# Side-chain replacements in a nanobody against a PaaI family thioesterase

The target is a PaaI family thioesterase from Corynebacterium.

Target sequence: MGIEVLEQSAGKVVARIPITGNRQFRGVLHGGAIIALGEAAGWGALIHASSFGMGAVGVDINATHHRTGLSGFATATATAIKLGRMLASYEVVVNDDGERLSTIRVTNAIIGMST

Starting nanobody, numbered sequentially along the chain: QVQLVESGGGLVQPGGSLRLSCAASGSTLSNLIIGWYRQAPGKQRELVAHILSDGTTYYADSVKGRFTISRDNAKNTVYLQMNSLKPEDTAVYYCNEERPRYRNGIYYFSPRGDSWGQGTQVTVSS

Structure prediction before any mutation:
């Protein structure tokens, strides 16, 4: 998919994917690529969990697709809504050249890793 | 591919201090996640501390408050400052790049299994 991470922290993750290389039907960006960009919140949750020596597991993702991406890059911006000890929640907005393509809500649980 | 070399180990008395160095070549450290691990005889290698590219740190409970991990991007080196050393800190210390992993729905960091160096011996003994 050619995903490129532009910014990475517990509070914010920015990632993008070229639309041209991720077309599926009639030259438009496919929904699977948009959902893969929504996983940017999982990486933010992992960074948050790493402060506790812990990992993260996805417990909810909900996506609404508003528009189809046609060219350039689809850019996901995951912004933390709440970073807690047990849960990390994010809003992810996927844009193409200033146009909102998708709105995604992601919740991850913070889990202990076995020794 | 980054290559990491550990140094700075030695023999110290209890209560003493050492600073370990993790020097990188073949790539810059600025965007990497570096973990310090240790392995005592007969035990599994354990994570002691790590530092993420954004400066986020973690310390194992057994070293928290005594050890400090830091990054010097100009020298392409990650340091582990070890203060108030105890006999139970005796081990070979390794640094390694940590990679984010996603497996079976779980996000976690793990070291690169194919890139362990020789490590540096720390011995705390009176």
């Amino acid at each position: 998919m050619g995903i490129e991470v532009l910014e990475q922290s517990a509070g914010k993750v920015v990632a993008r994917i070229p639309i041209t290389g991720n077309r599926q039907f009639r030259g438009v960006l496919h929904g699977g690529a948009i959902i893969a960009l929504g996983e940017a919140a999982g990486w933010g949750a992992l960074i948050h969990a790493s402060s506790f020596g812990m990992g993260a597991v996805g417990v909810d993702i909900n996506a609404t697709h508003h528009r189809t991406g046609l060219s350039g890059f689809a850019t996901a911006t995951a912004t933390a809504i709440k970073l807690g000890r047990m849960l990390a929640s994010y809003e992810v907005v996927v844009n193409d050249d200033g146009e909102r393509l998708s709105t995604i809500r992601v919740t991850n649980a913070i889990i202990g890793m076995s020794t | 591919q980054v290559q990491l070399v550990e140094s700075g180990g030695g023999l110290v008395q209890p209560g003493g201090s050492l600073r370990l160095s993790c020097a990188a070549s073949g790539s810059t450290l600025s965007n990497l996640i570096i973990g310090w691990y240790r392995q005592a005889p007969g035990k599994q290698r354990e994570l002691v501390a790590h530092i993420l590219s954004d400066g986020t740190t973690y310390y194992a409970d057994s070293v928290k408050g005594r050890f400090t991990i830091s990054r010097d991007n100009a020298k392409n080196t990650v340091y582990l400052q070890m203060n108030s050393l105890k006999p139970e800190d005796t081990a070979v210390y390794y640094c390694n790049e940590e990679r984010p992993r996603y497996r079976n729905g779980i996000y976690y960091f793990s070291p690169r299994g194919d890139s362990w160096g020789q490590g540096t011996q720390v011995t705390v003994s009176s």

Every structure and change in binding described here is a computer prediction, and none has been measured.

## Trial 1: Thr57 to Asn

In the starting design, our first template, CDR2 residue Thr57 only grazes target Ser51. Replacing it with Asn leaves predicted affinity essentially unchanged, so the template keeps Thr. Asn makes the same marginal contact, which suggests that neither side chain contributes much.

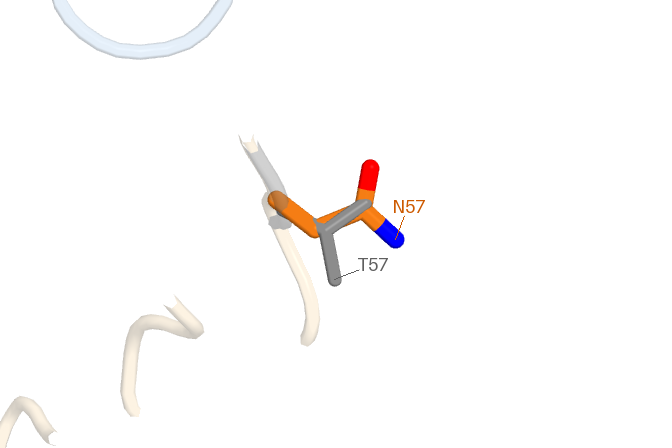
Thr57 to Asn, with the old side chain gray and the new one orange; target residues, blue in the close-ups, are too distant to be drawn here. Throughout, dashed lines are the polar contacts of just the one model drawn; some don't hold up in repeat predictions, and the text doesn't count them.

## Trial 2: Tyr107 to Thr

Tyr107 in CDR3 lies against target Gly42, Trp43, Leu46 and Ala56, and its backbone hydrogen-bonds to that of Ala56. With Thr, predicted affinity is far lower, and the nanobody has no reliable placement. A short, polar side chain probably cannot cover this largely nonpolar patch between helix and strand.

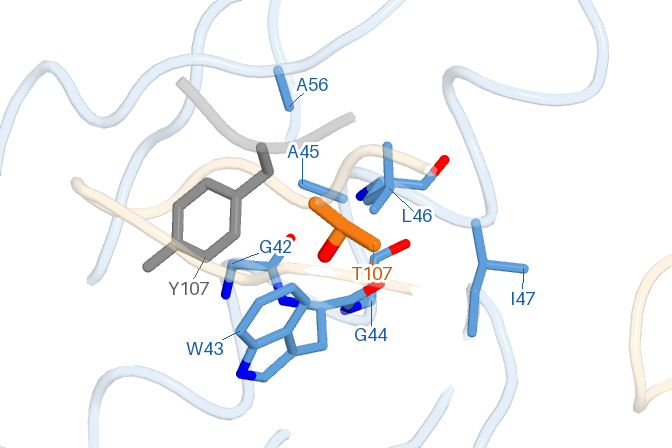
Tyr107 to Thr, overlaid on the template's pose, near target Gly42, Trp43, Leu46 and Ala56.

## Trial 3: Leu52 to Phe, Thr57 to Gln, Pro100 to Phe, Arg101 to Phe

The nanobody's Leu52 meets target Ile47, Thr57 skims target Ser51, and Pro100 rests on target Trp43, while Arg101 has no steady partner. Together the replacements give much lower predicted affinity and an uncertain pose. Three new rings may crowd the interface, but their effects cannot be separated.

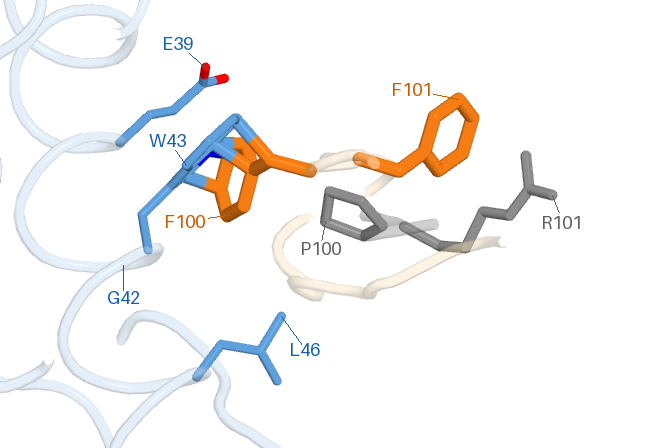
Pro100 to Phe and Arg101 to Phe, with target Glu39, Gly42, Trp43 and Leu46.

## Trial 4: Tyr58 to Phe

Tyr58 in CDR2 covers target Ser51, Phe52 and Gly53 at the end of a helix. Predicted affinity is about the same with Phe, and Tyr stays. The ring keeps all those contacts, so the hydroxyl appears dispensable.

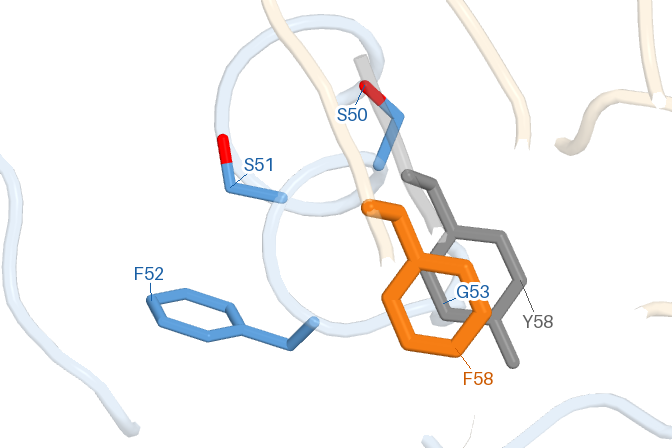
Tyr58 to Phe beside target Ser50, Ser51, Phe52 and Gly53.

## Trial 5: Tyr58 to Arg, Tyr102 to Trp, Tyr108 to Asn, Phe109 to Tyr

Along with Tyr58, three CDR3 residues change: Tyr108 touches target Met113, Phe109 touches target Leu46 and Ser50, and Tyr102 makes no consistent contact. The combination lowers predicted affinity. No dependable pose emerges, and losing the rings at nanobody positions 58 and 108 is only one possible cause.

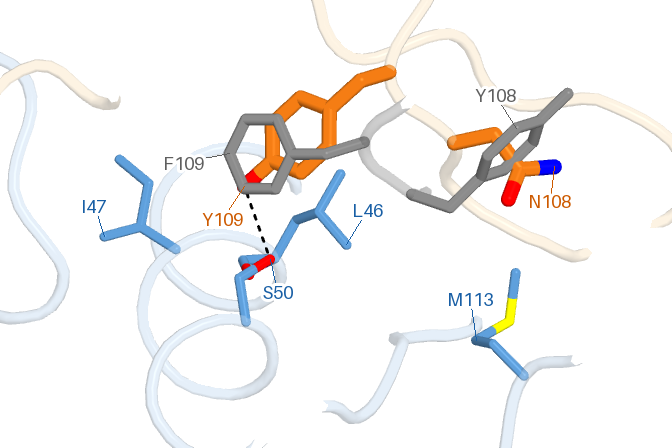
Phe109 to Tyr and Tyr108 to Asn, with target Leu46, Ile47, Ser50 and Met113.

## Trial 6: Thr56 to Gln

Thr56 in CDR2 sits just within reach of target Ile47, Ser50 and Ser51. Predicted affinity comes out lower with Gln, and the binding mode is unclear. Such faint contacts do not explain the loss, although a longer side chain might fit poorly beside the helix.

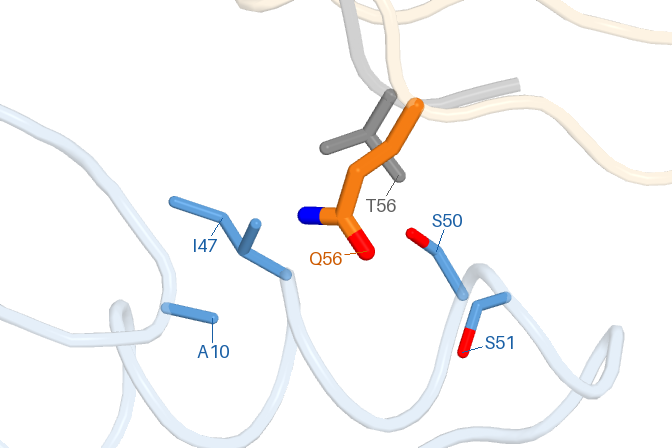
Thr56 to Gln near target Ala10, Ile47, Ser50 and Ser51.

## Trial 7: His50 to Leu, Thr57 to Glu, Tyr58 to Ser, Gly105 to Ile

Nanobody His50, Thr57 and Tyr58 face the target's stretch from Ser50 to Gly53, while Gly105 in CDR3 brushes target Ala56, Val57 and Gly58. This variant has lower predicted affinity and cannot be placed with confidence. Removing the Tyr58 ring or restricting the loop at its glycine could contribute, but neither change is isolated.

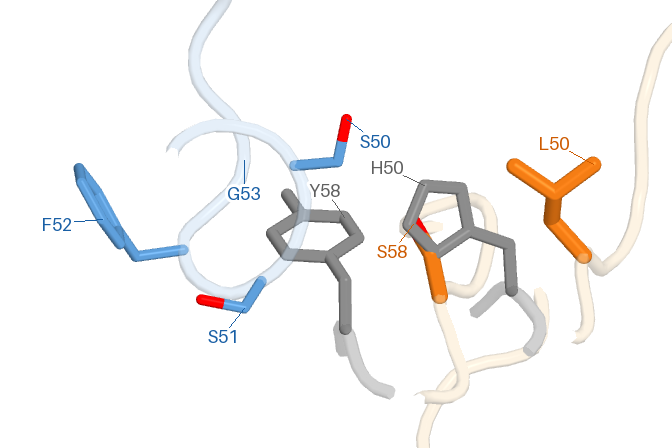
Tyr58 to Ser and His50 to Leu, facing target Ser50 through Gly53.

## Trial 8: Thr57 to His, Tyr58 to Trp, Pro100 to Met, Tyr107 to Asp

The nanobody's Thr57 and Tyr58 lie by target Ser51, and its Pro100 and Tyr107 both contact target Trp43. Predicted affinity is far lower after these replacements, with no trustworthy pose. Asp107 is a plausible cause, since burying a charge against nonpolar surface is costly. A result like this says little about each accompanying replacement.

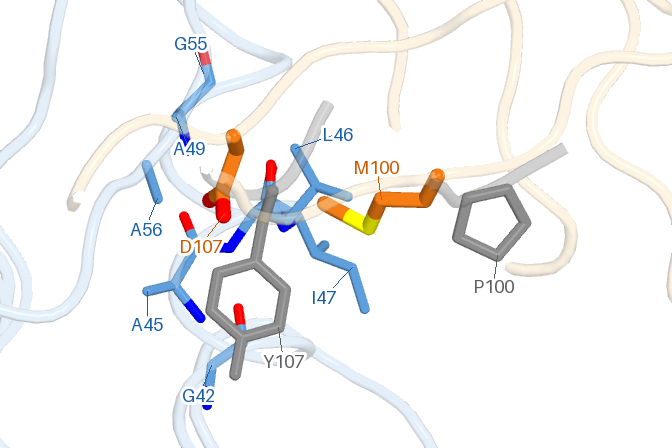
Tyr107 to Asp and Pro100 to Met, overlaid on the template's pose, with target Gly42, Leu46, Ile47 and Ala56.

## Trial 9: Ile106 to Pro

Ile106 in CDR3 nestles against target Val57, Ile111 and Met113. Pro lowers predicted affinity and leaves the complex poorly defined. It offers less hydrophobic reach, and its constrained backbone may disturb the neighboring hydrogen bond to target Ala56.

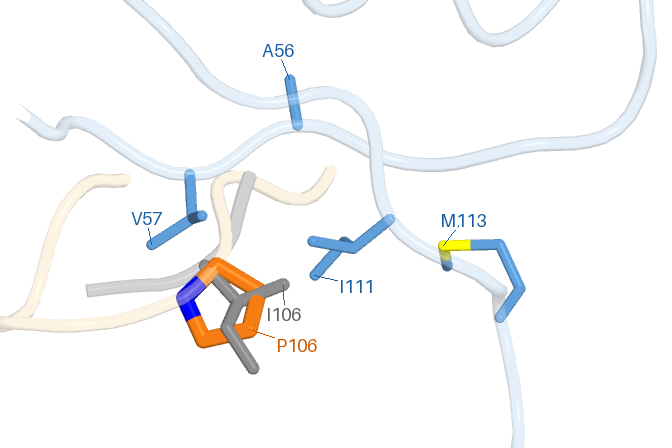
Ile106 to Pro among target Ala56, Val57, Ile111 and Met113.

## Trial 10: His50 to Tyr, Thr57 to Gln, Pro100 to Leu, Tyr107 to Met

All four nanobody residues face the target helix: His50 at target Ser50, Thr57 loosely at target Ser51, and Pro100 and Tyr107 at target Trp43. The result is a much lower predicted affinity. Loss of the flat ring at position 107 may matter, though an unreliable pose and simultaneous changes leave the cause open.

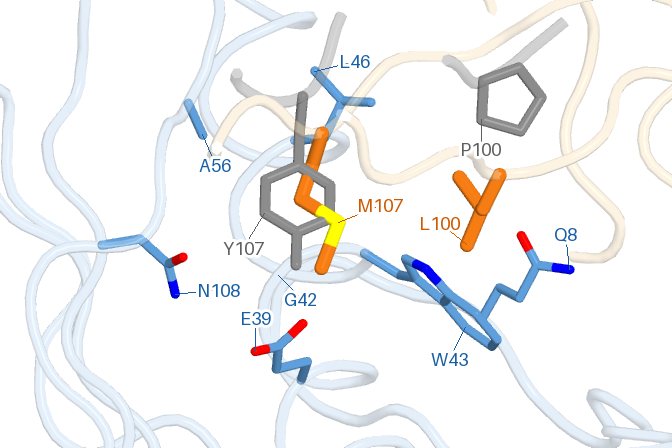
Tyr107 to Met and Pro100 to Leu, with target Gln8, Gly42, Trp43, Leu46 and Ala56.

## Trial 11: Tyr108 to Ile

The nanobody's Tyr108 leans on target Met113. With Ile, predicted affinity is lower and the new contacts are uncertain. Methionine often associates favorably with aromatic rings, an interaction that a branched aliphatic side chain may not replace.

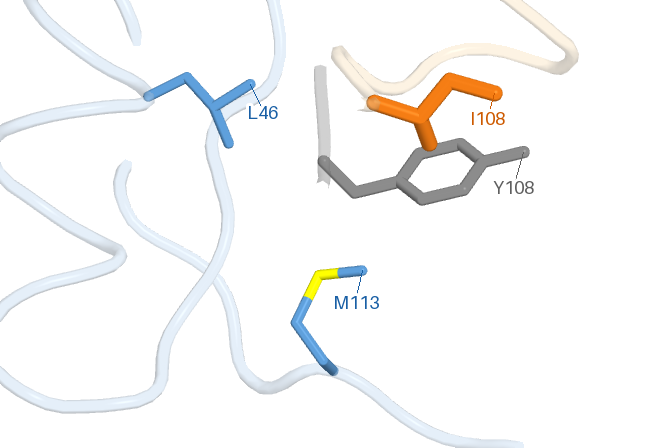
Tyr108 to Ile near target Leu46 and Met113.

## Trial 12: Tyr107 to His

His puts a smaller ring where nanobody Tyr107 meets target Gly42, Trp43, Leu46 and Ala56. Predicted affinity is lower, though the drop is less severe than with Thr. The pose is doubtful, but the comparison suggests that a small, polar ring only partly substitutes for the original.

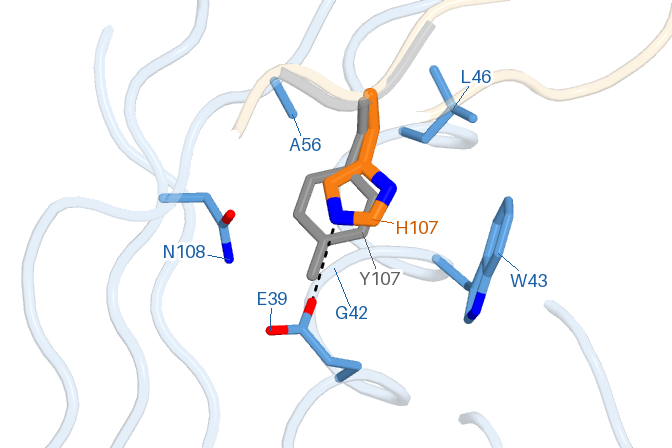
Tyr107 to His beside target Gly42, Trp43, Leu46 and Ala56.

## Trial 13: Tyr107 to Phe

This replacement removes only the hydroxyl from nanobody Tyr107, on the same patch around target Trp43 and Leu46. Predicted affinity is higher, and the variant becomes the template. Phe keeps the same packing partners and the backbone hydrogen bond to target Ala56, so the contacts alone do not explain the gain. Possibly the hydroxyl loses water on binding without finding a good partner.

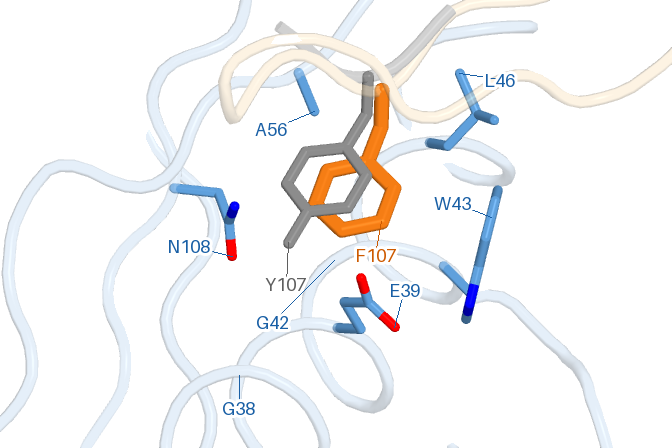
Tyr107 to Phe, with target Gly42, Trp43, Leu46, Ala56 and Asn108.

## Trial 14: Leu52 to Asp

In the new template, Leu52 of CDR2 contacts target Ile47 and Ser50. Asp sends predicted affinity far lower, and no convincing pose remains. The likely problem is a carboxylate, which needs water or polar partners, placed against the target's hydrophobic Ile47.

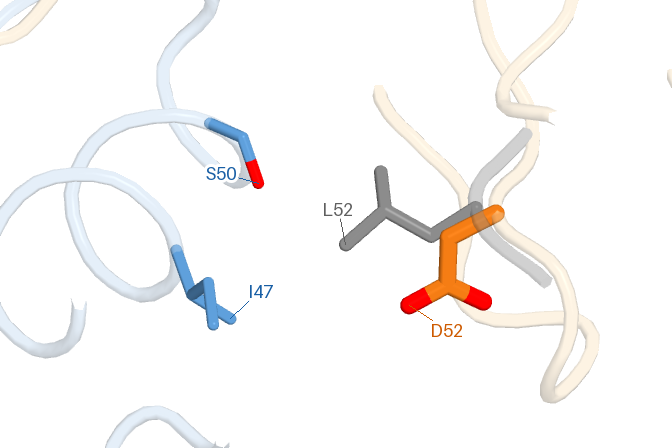
Leu52 to Asp, overlaid on the template's pose, beside target Ile47 and Ser50.

## Trial 15: Tyr102 to Arg

Tyr102 of CDR3 rests against target Trp43 in the current template. Arg gives higher predicted affinity and is carried forward with Phe107. It preserves the contact with target Trp43 and adds a salt bridge to target Glu39, one helical turn away. Its long chain and charged tip probably let it serve both neighbors at once.

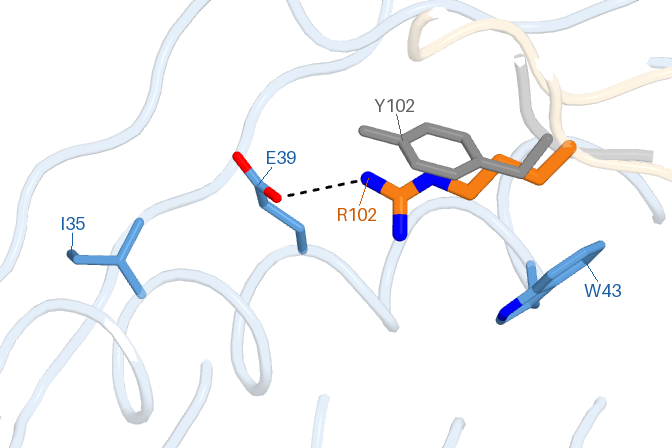
Tyr102 to Arg, with target Ile35, Glu39 and Trp43.

## Trial 16: Ile33 to Val, Leu52 to Ala, Thr57 to Ile, Pro100 to Met

Ile33 in CDR1 has no stable target contact. The template's Leu52 now touches target Ser50, Thr57 grazes target Ser51, and Pro100 sits on target Trp43. Predicted affinity is far higher with these replacements, and all four enter the template.

Met100 reaches across target Gln8, Trp43, Leu46 and Ile47. Val33 still has no steady partner, while Ala52 and Ile57 only skim target Ile47 and Ser51, respectively. Elsewhere, nanobody Asp54 gains contact with target Ser9 and a hydrogen bond to the backbone of target Ala10. The hydrogen bond from nanobody His50 moves from the backbone of target Ser50 to its side chain.

Broader packing by the flexible Met may help, and the smaller Ala may let CDR2 settle differently. None of these replacements is tested alone, however, so the gain belongs to the set.

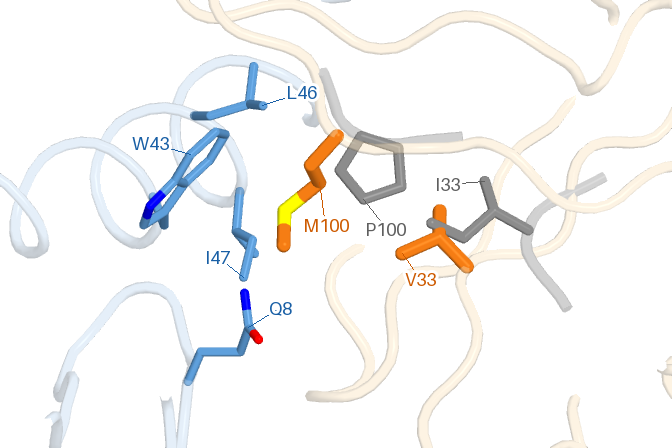
Pro100 to Met and Ile33 to Val, with target Gln8, Trp43, Leu46 and Ile47.

## Trial 17: Phe107 to Ile

The template's Phe107 spans target Gly42, Trp43, Leu46 and Ala56. Changing it to Ile lowers predicted affinity, so Phe stays. Ile retains the backbone hydrogen bond but no longer reaches target Trp43. Nanobody Arg102 also loses that tryptophan, and Met100 loses target Gln8 and Ile47. New contacts from nanobody Asn31 and Ser53 to target Gln8 apparently do not compensate. The site seems to need the ring's shape as well as its hydrophobicity.

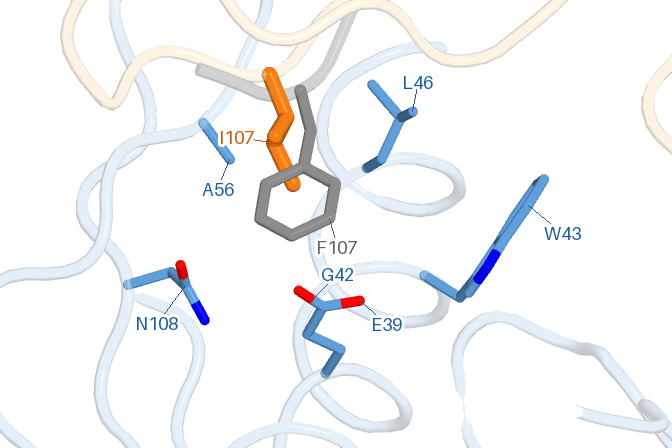
Phe107 to Ile near target Gly42, Trp43, Leu46 and Ala56.

## Trial 18: Asp54 to Lys

Asp54 in CDR2 touches target Ser9 and hydrogen-bonds to the backbone of target Ala10. With Lys, predicted affinity is far lower, and the template keeps Asp. The contact with target Ser9 survives, but the hydrogen bond disappears, probably because Asp can accept a bond from a backbone NH and the Lys side chain cannot.

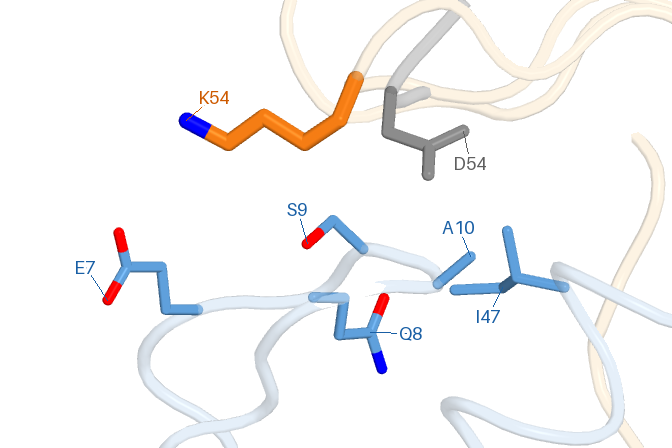
Asp54 to Lys beside target Glu7, Gln8, Ser9 and Ala10.

## The resulting design

The best design comes from trial 16 and has far higher predicted affinity than the start. It carries Ile33 to Val, Leu52 to Ala, Thr57 to Ile, Pro100 to Met, Tyr102 to Arg and Tyr107 to Phe, and its interface is modelled with confidence.

Final sequence: QVQLVESGGGLVQPGGSLRLSCAASGSTLSNLVIGWYRQAPGKQRELVAHIASDGTIYYADSVKGRFTISRDNAKNTVYLQMNSLKPEDTAVYYCNEERMRRRNGIFYFSPRGDSWGQGTQVTVSS

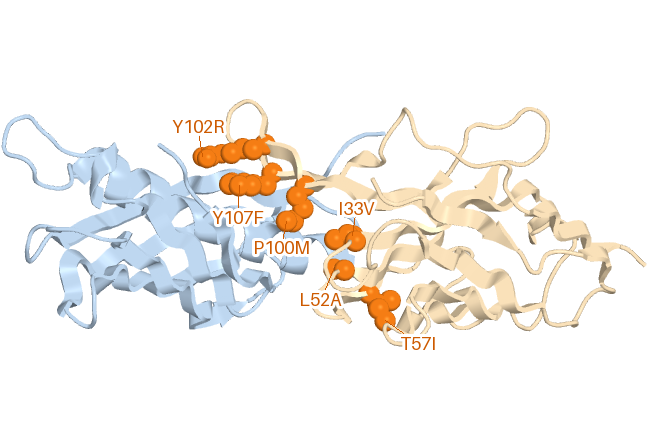
The final complex, with the target pale blue, the nanobody pale orange and side chains that differ from the start as orange spheres.

## What this target wants from a binder

The predictions favor nonpolar CDR3 side chains over the target's Gly42, Trp43, Leu46 and Ile47. Phe is the best residue tried at nanobody position 107, where the backbone also pairs with target Ala56. Nanobody Phe109 and Met100 extend this cover, although Met is supported only in combination with Val33, Ala52 and Ile57. Beside target Met113, the predictions favor keeping the nanobody's hydrophobic Ile106 and aromatic Tyr108.

Around this core, they favor polar residues with specific partners: Arg102 for target Glu39, Asp54 for the backbone of target Ala10, and His50 for target Ser50, the last never tested alone. Nanobody position 58 accepts Tyr or Phe, and position 57 appears permissive.

For predicted affinity, the nanobody replacements most worth avoiding are a small polar residue at 107, Asp at 52 and Lys at 54. His or Ile at 107, Pro at 106, Ile at 108 and Gln at 56 are also unfavorable.